Scientist: The site on the flagellar secretion chaperone FliS mixes greasy helical surface with charged side chains and a loop. How does a nanobody cover the nonpolar parts while satisfying the polar ones?

The target is: MTMNNPYQTYRNNAILTATKEELTLMLYDGALKFCNQSIRALEDKNFELAHQLNMRVQDIIQEFQLSLDDQYEISGSLALLYDYLLRRTIEGNIQKSIEIMEEVRELLKELRDTWKEAMQLAKKKPVAQVVNE

The starting nanobody is: EVQLVESGGGLVQPGGSLRLSCAASGFTTDNYVDSWVRQAPGKGLEWVATILPLIDYIDYVDSVKGRFTISRDNAKKSLYLQMNSLRAEDTAVYYCARRGHLSDPGFYRGQGTLVTVSS

Here is the predicted structure of the unmutated complex.
């Protein structure tokens, strides 16, 4: 029988104690969740809900853009990618296009997975290059 | 300058309710991770609840689930904790805490507000 020690369980709240990199991963997961939900709403022709969920995706992308602007040095490639991602998310909302939103979802997945791999490499080698260079 | 100010504490009987408020000023965005933490007399800090509306994140310590509700009103720059079905063990100084977003590494905490649950 395996039990946690109830007298020593200070359960860190993951997001309160997350590193900046861990928080970024959680935001990618949130964006993917809203993007998936927006696509389902489009499929159901619930355009009001699809719009609301699309706006949630846009808000998260804008948070990523803001974080680049506050760093010592802004990565030009990542800035361009976030700008493209925002524009496509907006266009997908305007056109109510499942196809565009599936592209957005795939780009978000690639970004999230790249970020996760970079985090794993940074833990093994402290000098590992940050993805957003 | 950034500031967090708690209010709404007081004396309440077991089974009663209180609503705590935390006014945030001087912060540039609304995308912060906000928490309530508490410190009972003679004890260490205990995390109570956390919210990040950007991703619909809300979580609570098990002992308050179903009794407490954390919320945030970005227009009013305010964080709230609705505390229902209060128990003696909820007696503590309650602090709001704000973790900086991706570009702001700061960690901020207010001065606290006292909640006493007693007959």
């Amino acid at each position: 029988m395996t039990m946690n020690n109830p007298y020593q369980t200070y359960r860190n709240n993951a997001i309160l104690t997350a590193t900046k990199e861990e928080l970024t991963l959680m935001l990618y997961d949130g964006a993917l969740k809203f993007c998936n939900q927006s696509i389902r709403a489009l499929e159901d022709k619930n355009f009001e809900l699809a719009h609301q969920l699309n706006m949630r995706v846009q808000d998260i992308i804008q948070e990523f853009q803001l974080s680049l602007d506050d760093q010592y040095e802004i990565s030009g490639s990542l800035a361009l990618l976030y700008d493209y991602l925002l524009r496509r998310t907006i266009e997908g909302n305007i056109q109510k296009s499942i196809e565009i939103m599936e592209e957005v979802r795939e780009l978000l997945k690639e970004l999230r997975d790249t970020w996760k791999e970079a985090m794993q490499l940074a833990k093994k080698k402290p000098v590992a290059q940050v993805v957003n260079e | 300058e950034v500031q967090l100010v708690e209010s709404g504490g007081g004396l309440v009987q077991p089974g009663g309710s209180l609503r705590l408020s935390c006014a945030a000023s001087g912060f540039t965005t609304d995308n912060y991770v906000d928490s309530w933490v508490r410190q009972a007399p003679g004890k260490g800090l205990e995390w109570v609840a956390t919210i990040l509306p950007l991703i619909d994140y809300i979580d609570y310590v098990d002992s308050v689930k179903g009794r407490f509700t954390i919320s945030r009103d970005n227009a009013k720059k305010s964080l709230y904790l609705q505390m229902n079905s209060l128990r003696a063990e909820d007696t503590a100084v309650y602090y709001c805490a704000r973790r900086g977003h991706l570009s702001d590494p700061g960690f901020y905490r207010g001065q606290g507000t006292l909640v006493t649950v007693s007959s």

Colleague: A ranked series of variants offers clues. Structures and binding outcomes alike are predicted, not measured. Numbering runs sequentially along each chain, not by an antibody scheme.

Scientist: Do the binder substitutions R99M and L102H, in CDR3, leave affinity intact?

Colleague: No, predicted affinity drops. R99 hydrogen-bonds to the target backbone at L16 and A18, which methionine's side chain cannot do. Histidine still touches target K20 and S67 but loses leucine's packing against L27 and F64. Either loss could matter.

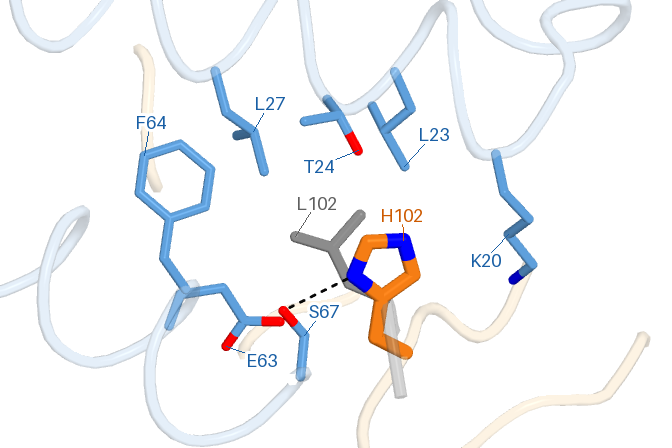
L102H near target K20, L27, F64 and S67, with the old side chain gray, the new orange and target residues blue. In every panel, a dashed line is a polar contact in that particular model; the text follows the consensus of the predictions, so the two can differ.

Scientist: Is I55N with R99Q likely to be harmful?

Colleague: Yes, likely very harmful. No reliable pose emerges, so I can only infer why: asparagine suits target L27 and G30 less than isoleucine does, and glutamine lacks arginine's reach.

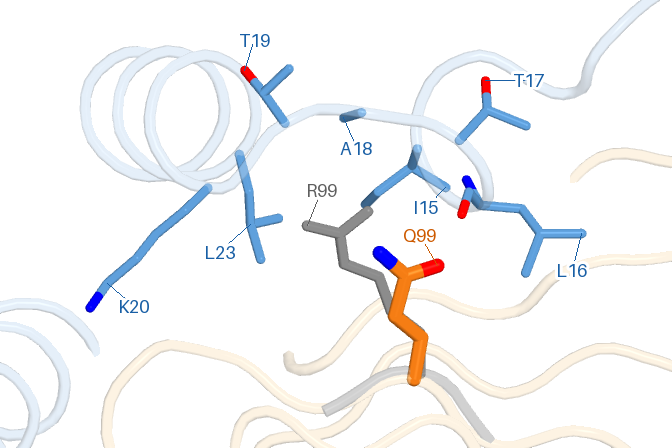
R99Q overlaid on the earlier pose, near target L16 and A18.

Scientist: Suppose I order I55R with L102H. Does it bind better or worse than the start?

Colleague: Far worse, by prediction, again without a dependable pose. Both original side chains rest against target L27, so polar replacements plausibly spoil a hydrophobic patch. The start stays ahead.

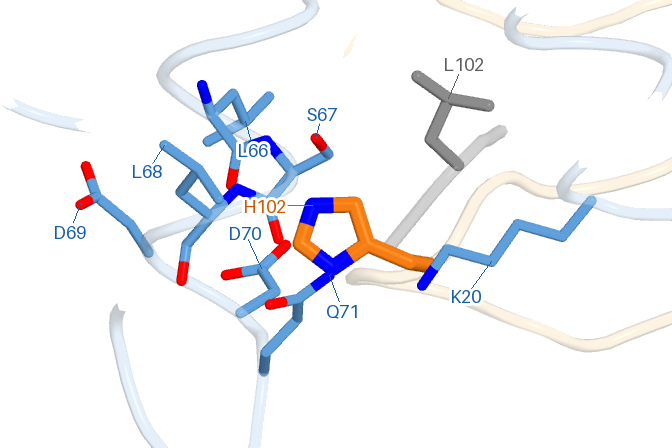
L102H overlaid on the earlier pose, near target K20, L66 and S67.

Scientist: Does V33M with D56Q represent an improvement?

Colleague: No, a predicted regression. Glutamine keeps aspartate's contact with target F34 but, being neutral, loses the salt bridge to target R56. Binder residue 33, in CDR1, trades target I15 for L23 and M26 as the pose shifts.

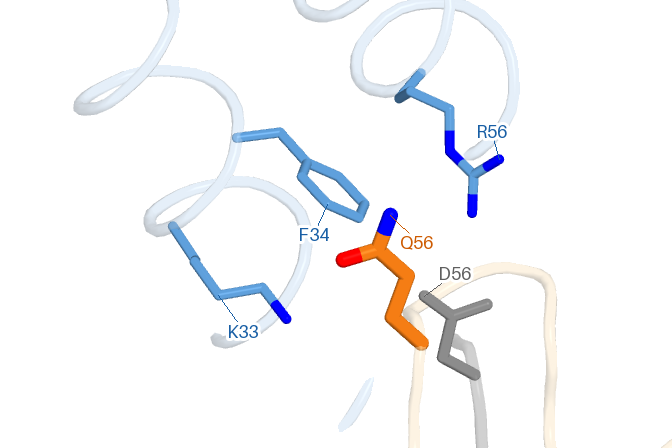
D56Q beside target K33, F34 and R56.

Scientist: Do S35G and L102T leave binding unchanged?

Colleague: No, predicted binding goes up, making this the best design so far. Glycine gives up serine's contact with target L16, and threonine keeps only target S67 among leucine's partners. Binder V33 gains packing against target L23, but the contacts don't readily explain the improvement.

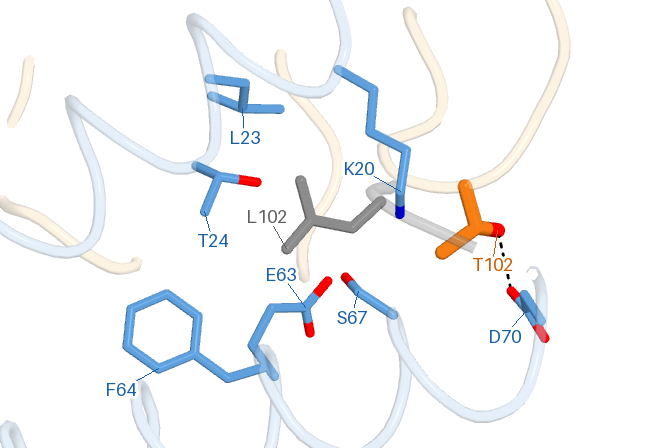
L102T near target K20, E63 and S67.

Scientist: Building on that, do R99L and F107V improve binding?

Colleague: No, modelled binding worsens. Arginine here hydrogen-bonds to the target backbone at I15 and A18, whereas leucine merely grazes I15 and L23, and the pose moves. Valine retains phenylalanine's contact with target L16, so I suspect the lost hydrogen bonds.

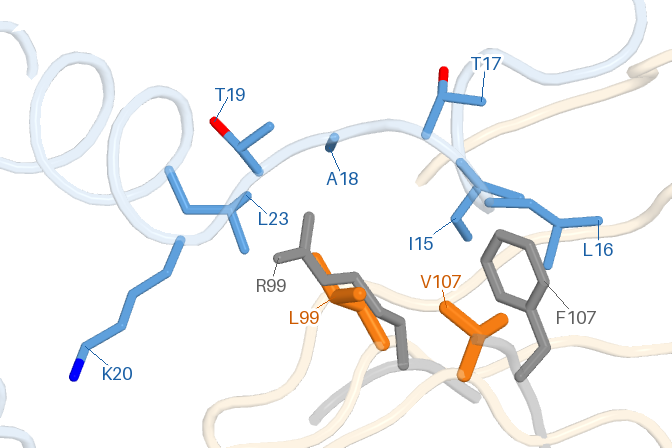
R99L and F107V near target I15, L16, A18 and L23.

Scientist: Is affinity intact with R99F and F107S instead?

Colleague: No, computed affinity falls. F99 lies against target L16 but cannot donate arginine's hydrogen bonds, and the small S107 loses touch with L16. Nonpolar bulk seems a poor substitute for bonding to this loop.

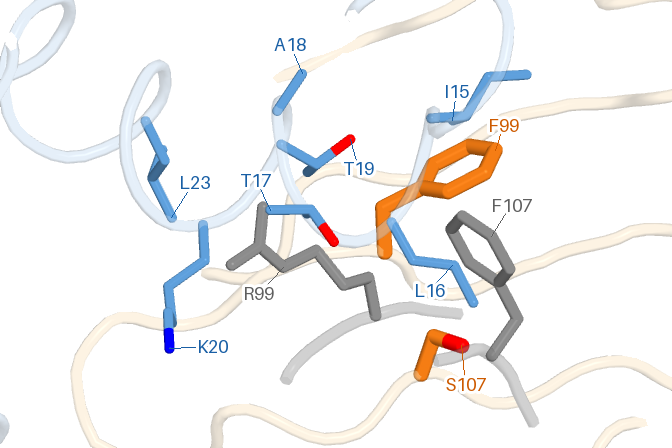
R99F and F107S near target I15, L16 and A18.

Scientist: Are V33W and L54Y likely to hurt?

Colleague: Yes, the predicted harm is large. Valine touches target I15 and L23, while tryptophan spreads over A18, E22, L23 and M26. Tyrosine keeps leucine's contacts and adds a hydrogen bond to the target's D59 backbone. The contacts don't explain the loss, though crowding might.

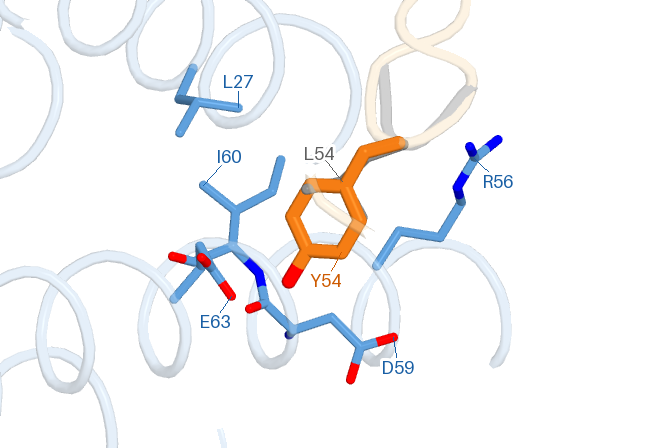
L54Y near target L27, D59 and E63, with the old binder overlaid on the new pose.

Scientist: Would L52I with H101L bind better or worse than the best design so far?

Colleague: Better, by prediction, and both carry forward. Histidine touches target L23 and hydrogen-bonds to target E63; leucine instead meets target L27, a reasonable hydrophobic match. Binder residue 52 leaves target I15 and just brushes M26. The pose also shifts, with binder T102 packing against target K20, so neither substitution earns sole credit.

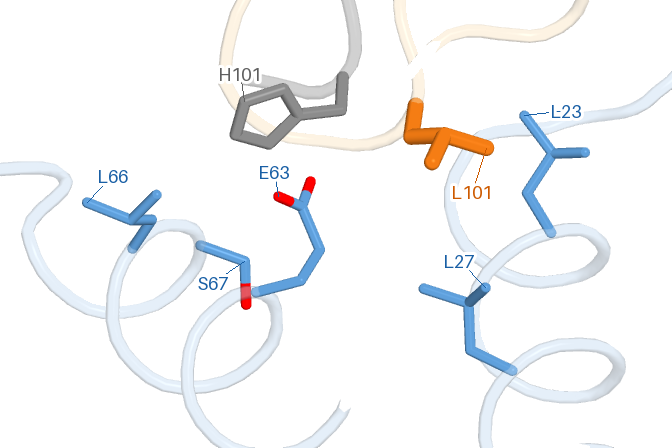
H101L near target L23, L27 and E63.

Scientist: Is V33W with R99I an improvement?

Colleague: No, a large predicted regression, with no trustworthy pose. Isoleucine cannot reproduce arginine's bonds to the target loop, and tryptophan may be too big where valine meets target L23.

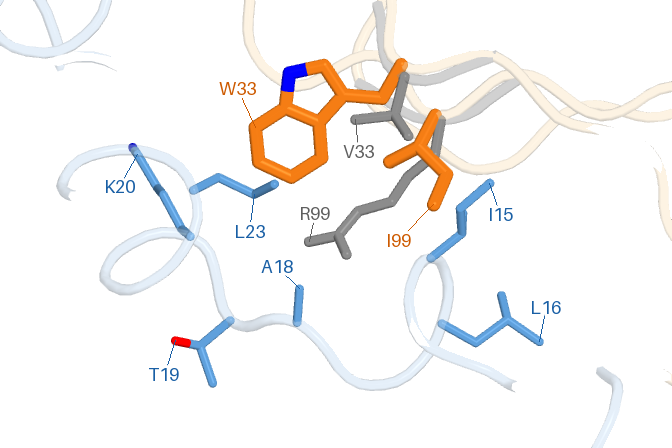
R99I and V33W overlaid on the earlier pose, near target I15, A18 and L23.

Scientist: Is binding unchanged by I52L with T102F?

Colleague: No, it is expected to go down. Leucine regains target I15. Phenylalanine reaches target T24, L27 and S67 but loses threonine's side-chain hydrogen bond to E63 and backbone bond to K20. Extra packing may not repay those bonds, although contacts elsewhere also rearrange.

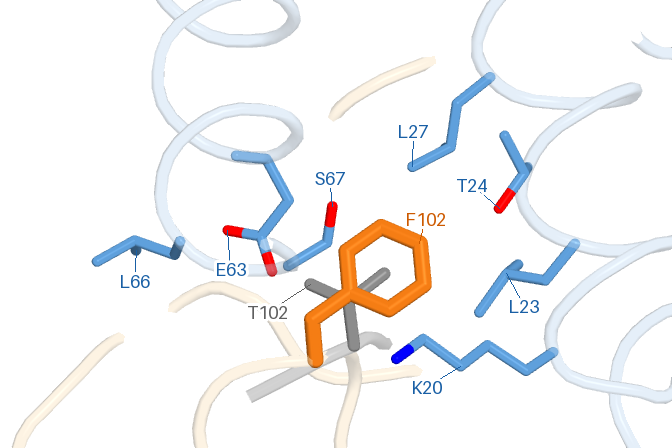
T102F among target K20, T24, L27, E63 and S67.

Scientist: Do G35S and P53S improve binding?

Colleague: Yes, predicted binding improves, and this becomes the best design so far. Neither glycine nor the restored serine at 35 holds a target contact here, and S53 keeps proline's backbone hydrogen bond to target R56. The contacts leave the gain unexplained; perhaps serine lets CDR2 relax.

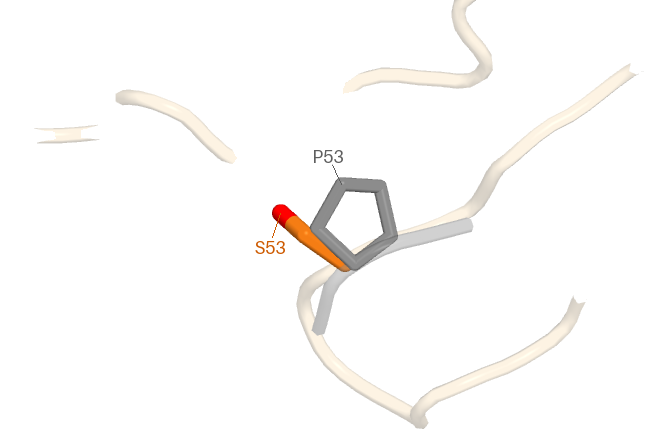
P53S, with no target residue near enough to draw.

Scientist: Do A97F and R99V leave affinity intact?

Colleague: No, predicted affinity drops sharply. Binder residue 97 has no lasting target contact before or after, while valine loses arginine's hold on the backbone of target I15 and A18. That loss is a plausible cause, though phenylalanine could also disturb the binder itself.

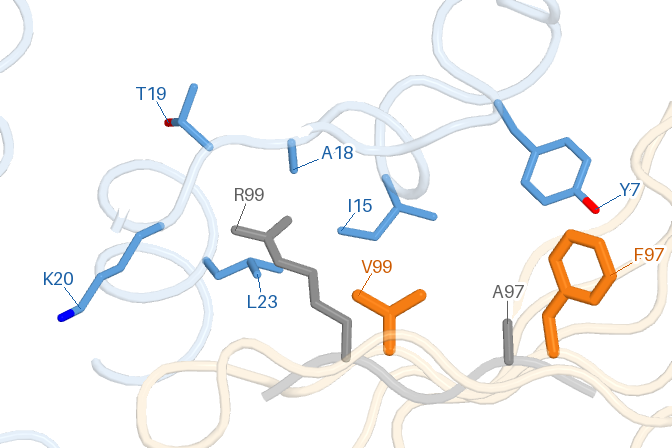
R99V and A97F near target I15, A18 and L23.

Scientist: Is I55V with S103R likely to be harmful?

Colleague: Yes, likely harmful. The shorter valine keeps most of isoleucine's contacts but loses target M26. Arginine gains a salt bridge to target D70 while giving up serine's hydrogen bonds to target E63, and binder T102 loses its backbone bond there too. The new charge pair apparently doesn't compensate.

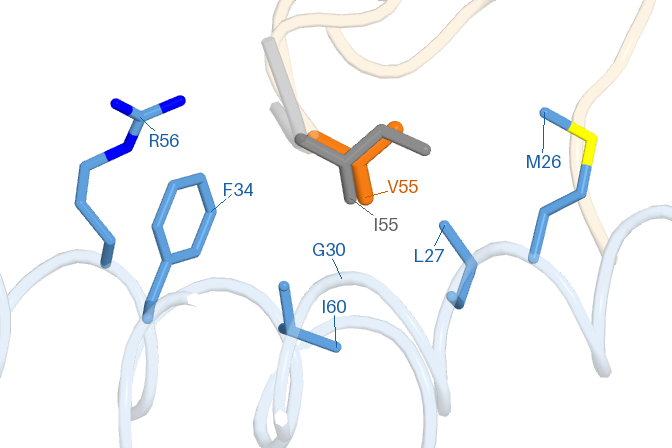
I55V near target M26, L27, G30 and I60.

Scientist: If I order I52V with G100F, should I expect better or worse binding?

Colleague: Expect far worse. Valine loses isoleucine's faint contact with target M26, and phenylalanine, like glycine, only skims target L23. The pose shifts, and binder T102 loses packing against target K20 and L23. CDR3 may need glycine's backbone freedom.

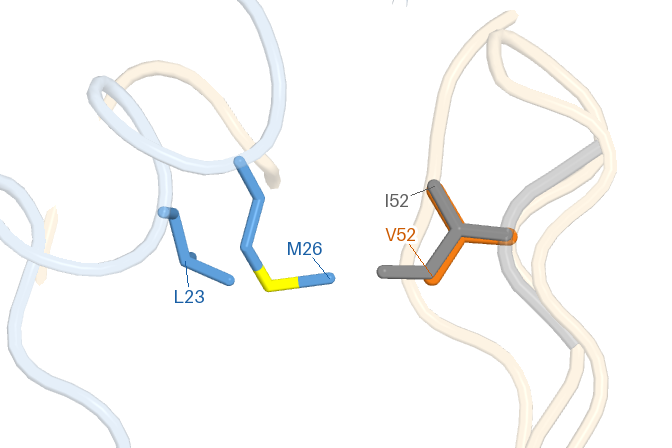
I52V near target L23 and M26.

Scientist: Does L54I with D56T represent an improvement?

Colleague: No, a modelled regression. Isoleucine keeps target D59 and I60 but loses leucine's packing against E63. Threonine offers target R56 a hydrogen bond in place of aspartate's salt bridge, probably a poorer match for its charge.

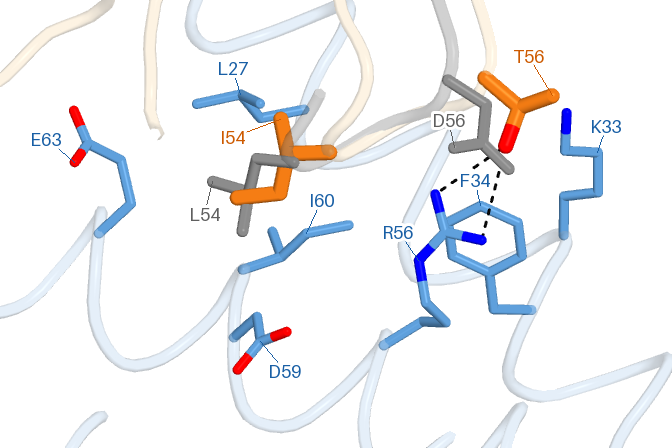
L54I and D56T near target F34, R56, I60 and E63.

Scientist: Which design ranks highest overall?

Colleague: The one carrying L52I, P53S, H101L and L102T, with serine back at 35. It is predicted to bind far better than the start, with a confidently modelled interface.

Its sequence is: EVQLVESGGGLVQPGGSLRLSCAASGFTTDNYVDSWVRQAPGKGLEWVATIISLIDYIDYVDSVKGRFTISRDNAKKSLYLQMNSLRAEDTAVYYCARRGLTSDPGFYRGQGTLVTVSS

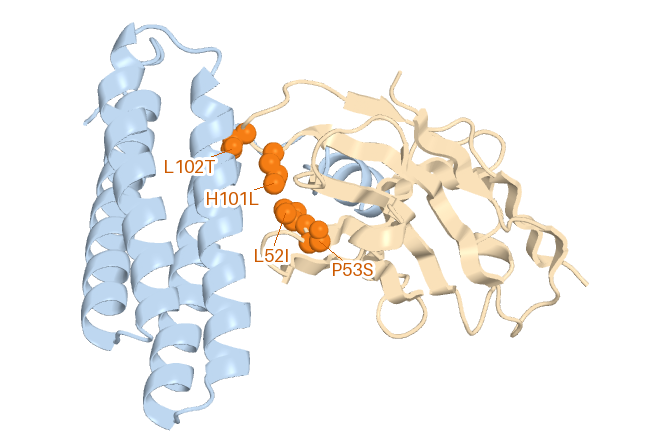
The final complex, with the target pale blue, the binder pale orange and side chains differing from the start as orange spheres.

Scientist: So what does this target want from a binder?

Colleague: In CDR2, the predictions favor aliphatic L54 and I55 against the target helices around L27 and I60, with acidic D56 pairing with target R56. In CDR3, they favor R99 bonding to the target loop's backbone, and the small hydroxyl side chains of T102 and S103 bonding to target E63. Binder I52, S53 and L101 accompany gains, for less certain reasons.

They disfavor replacing binder R99, removing the charge at 56, putting polar residues at 55, or adding aromatic bulk at 33, 100 or 102. Because the substitutions come in pairs, each single-position preference remains an inference.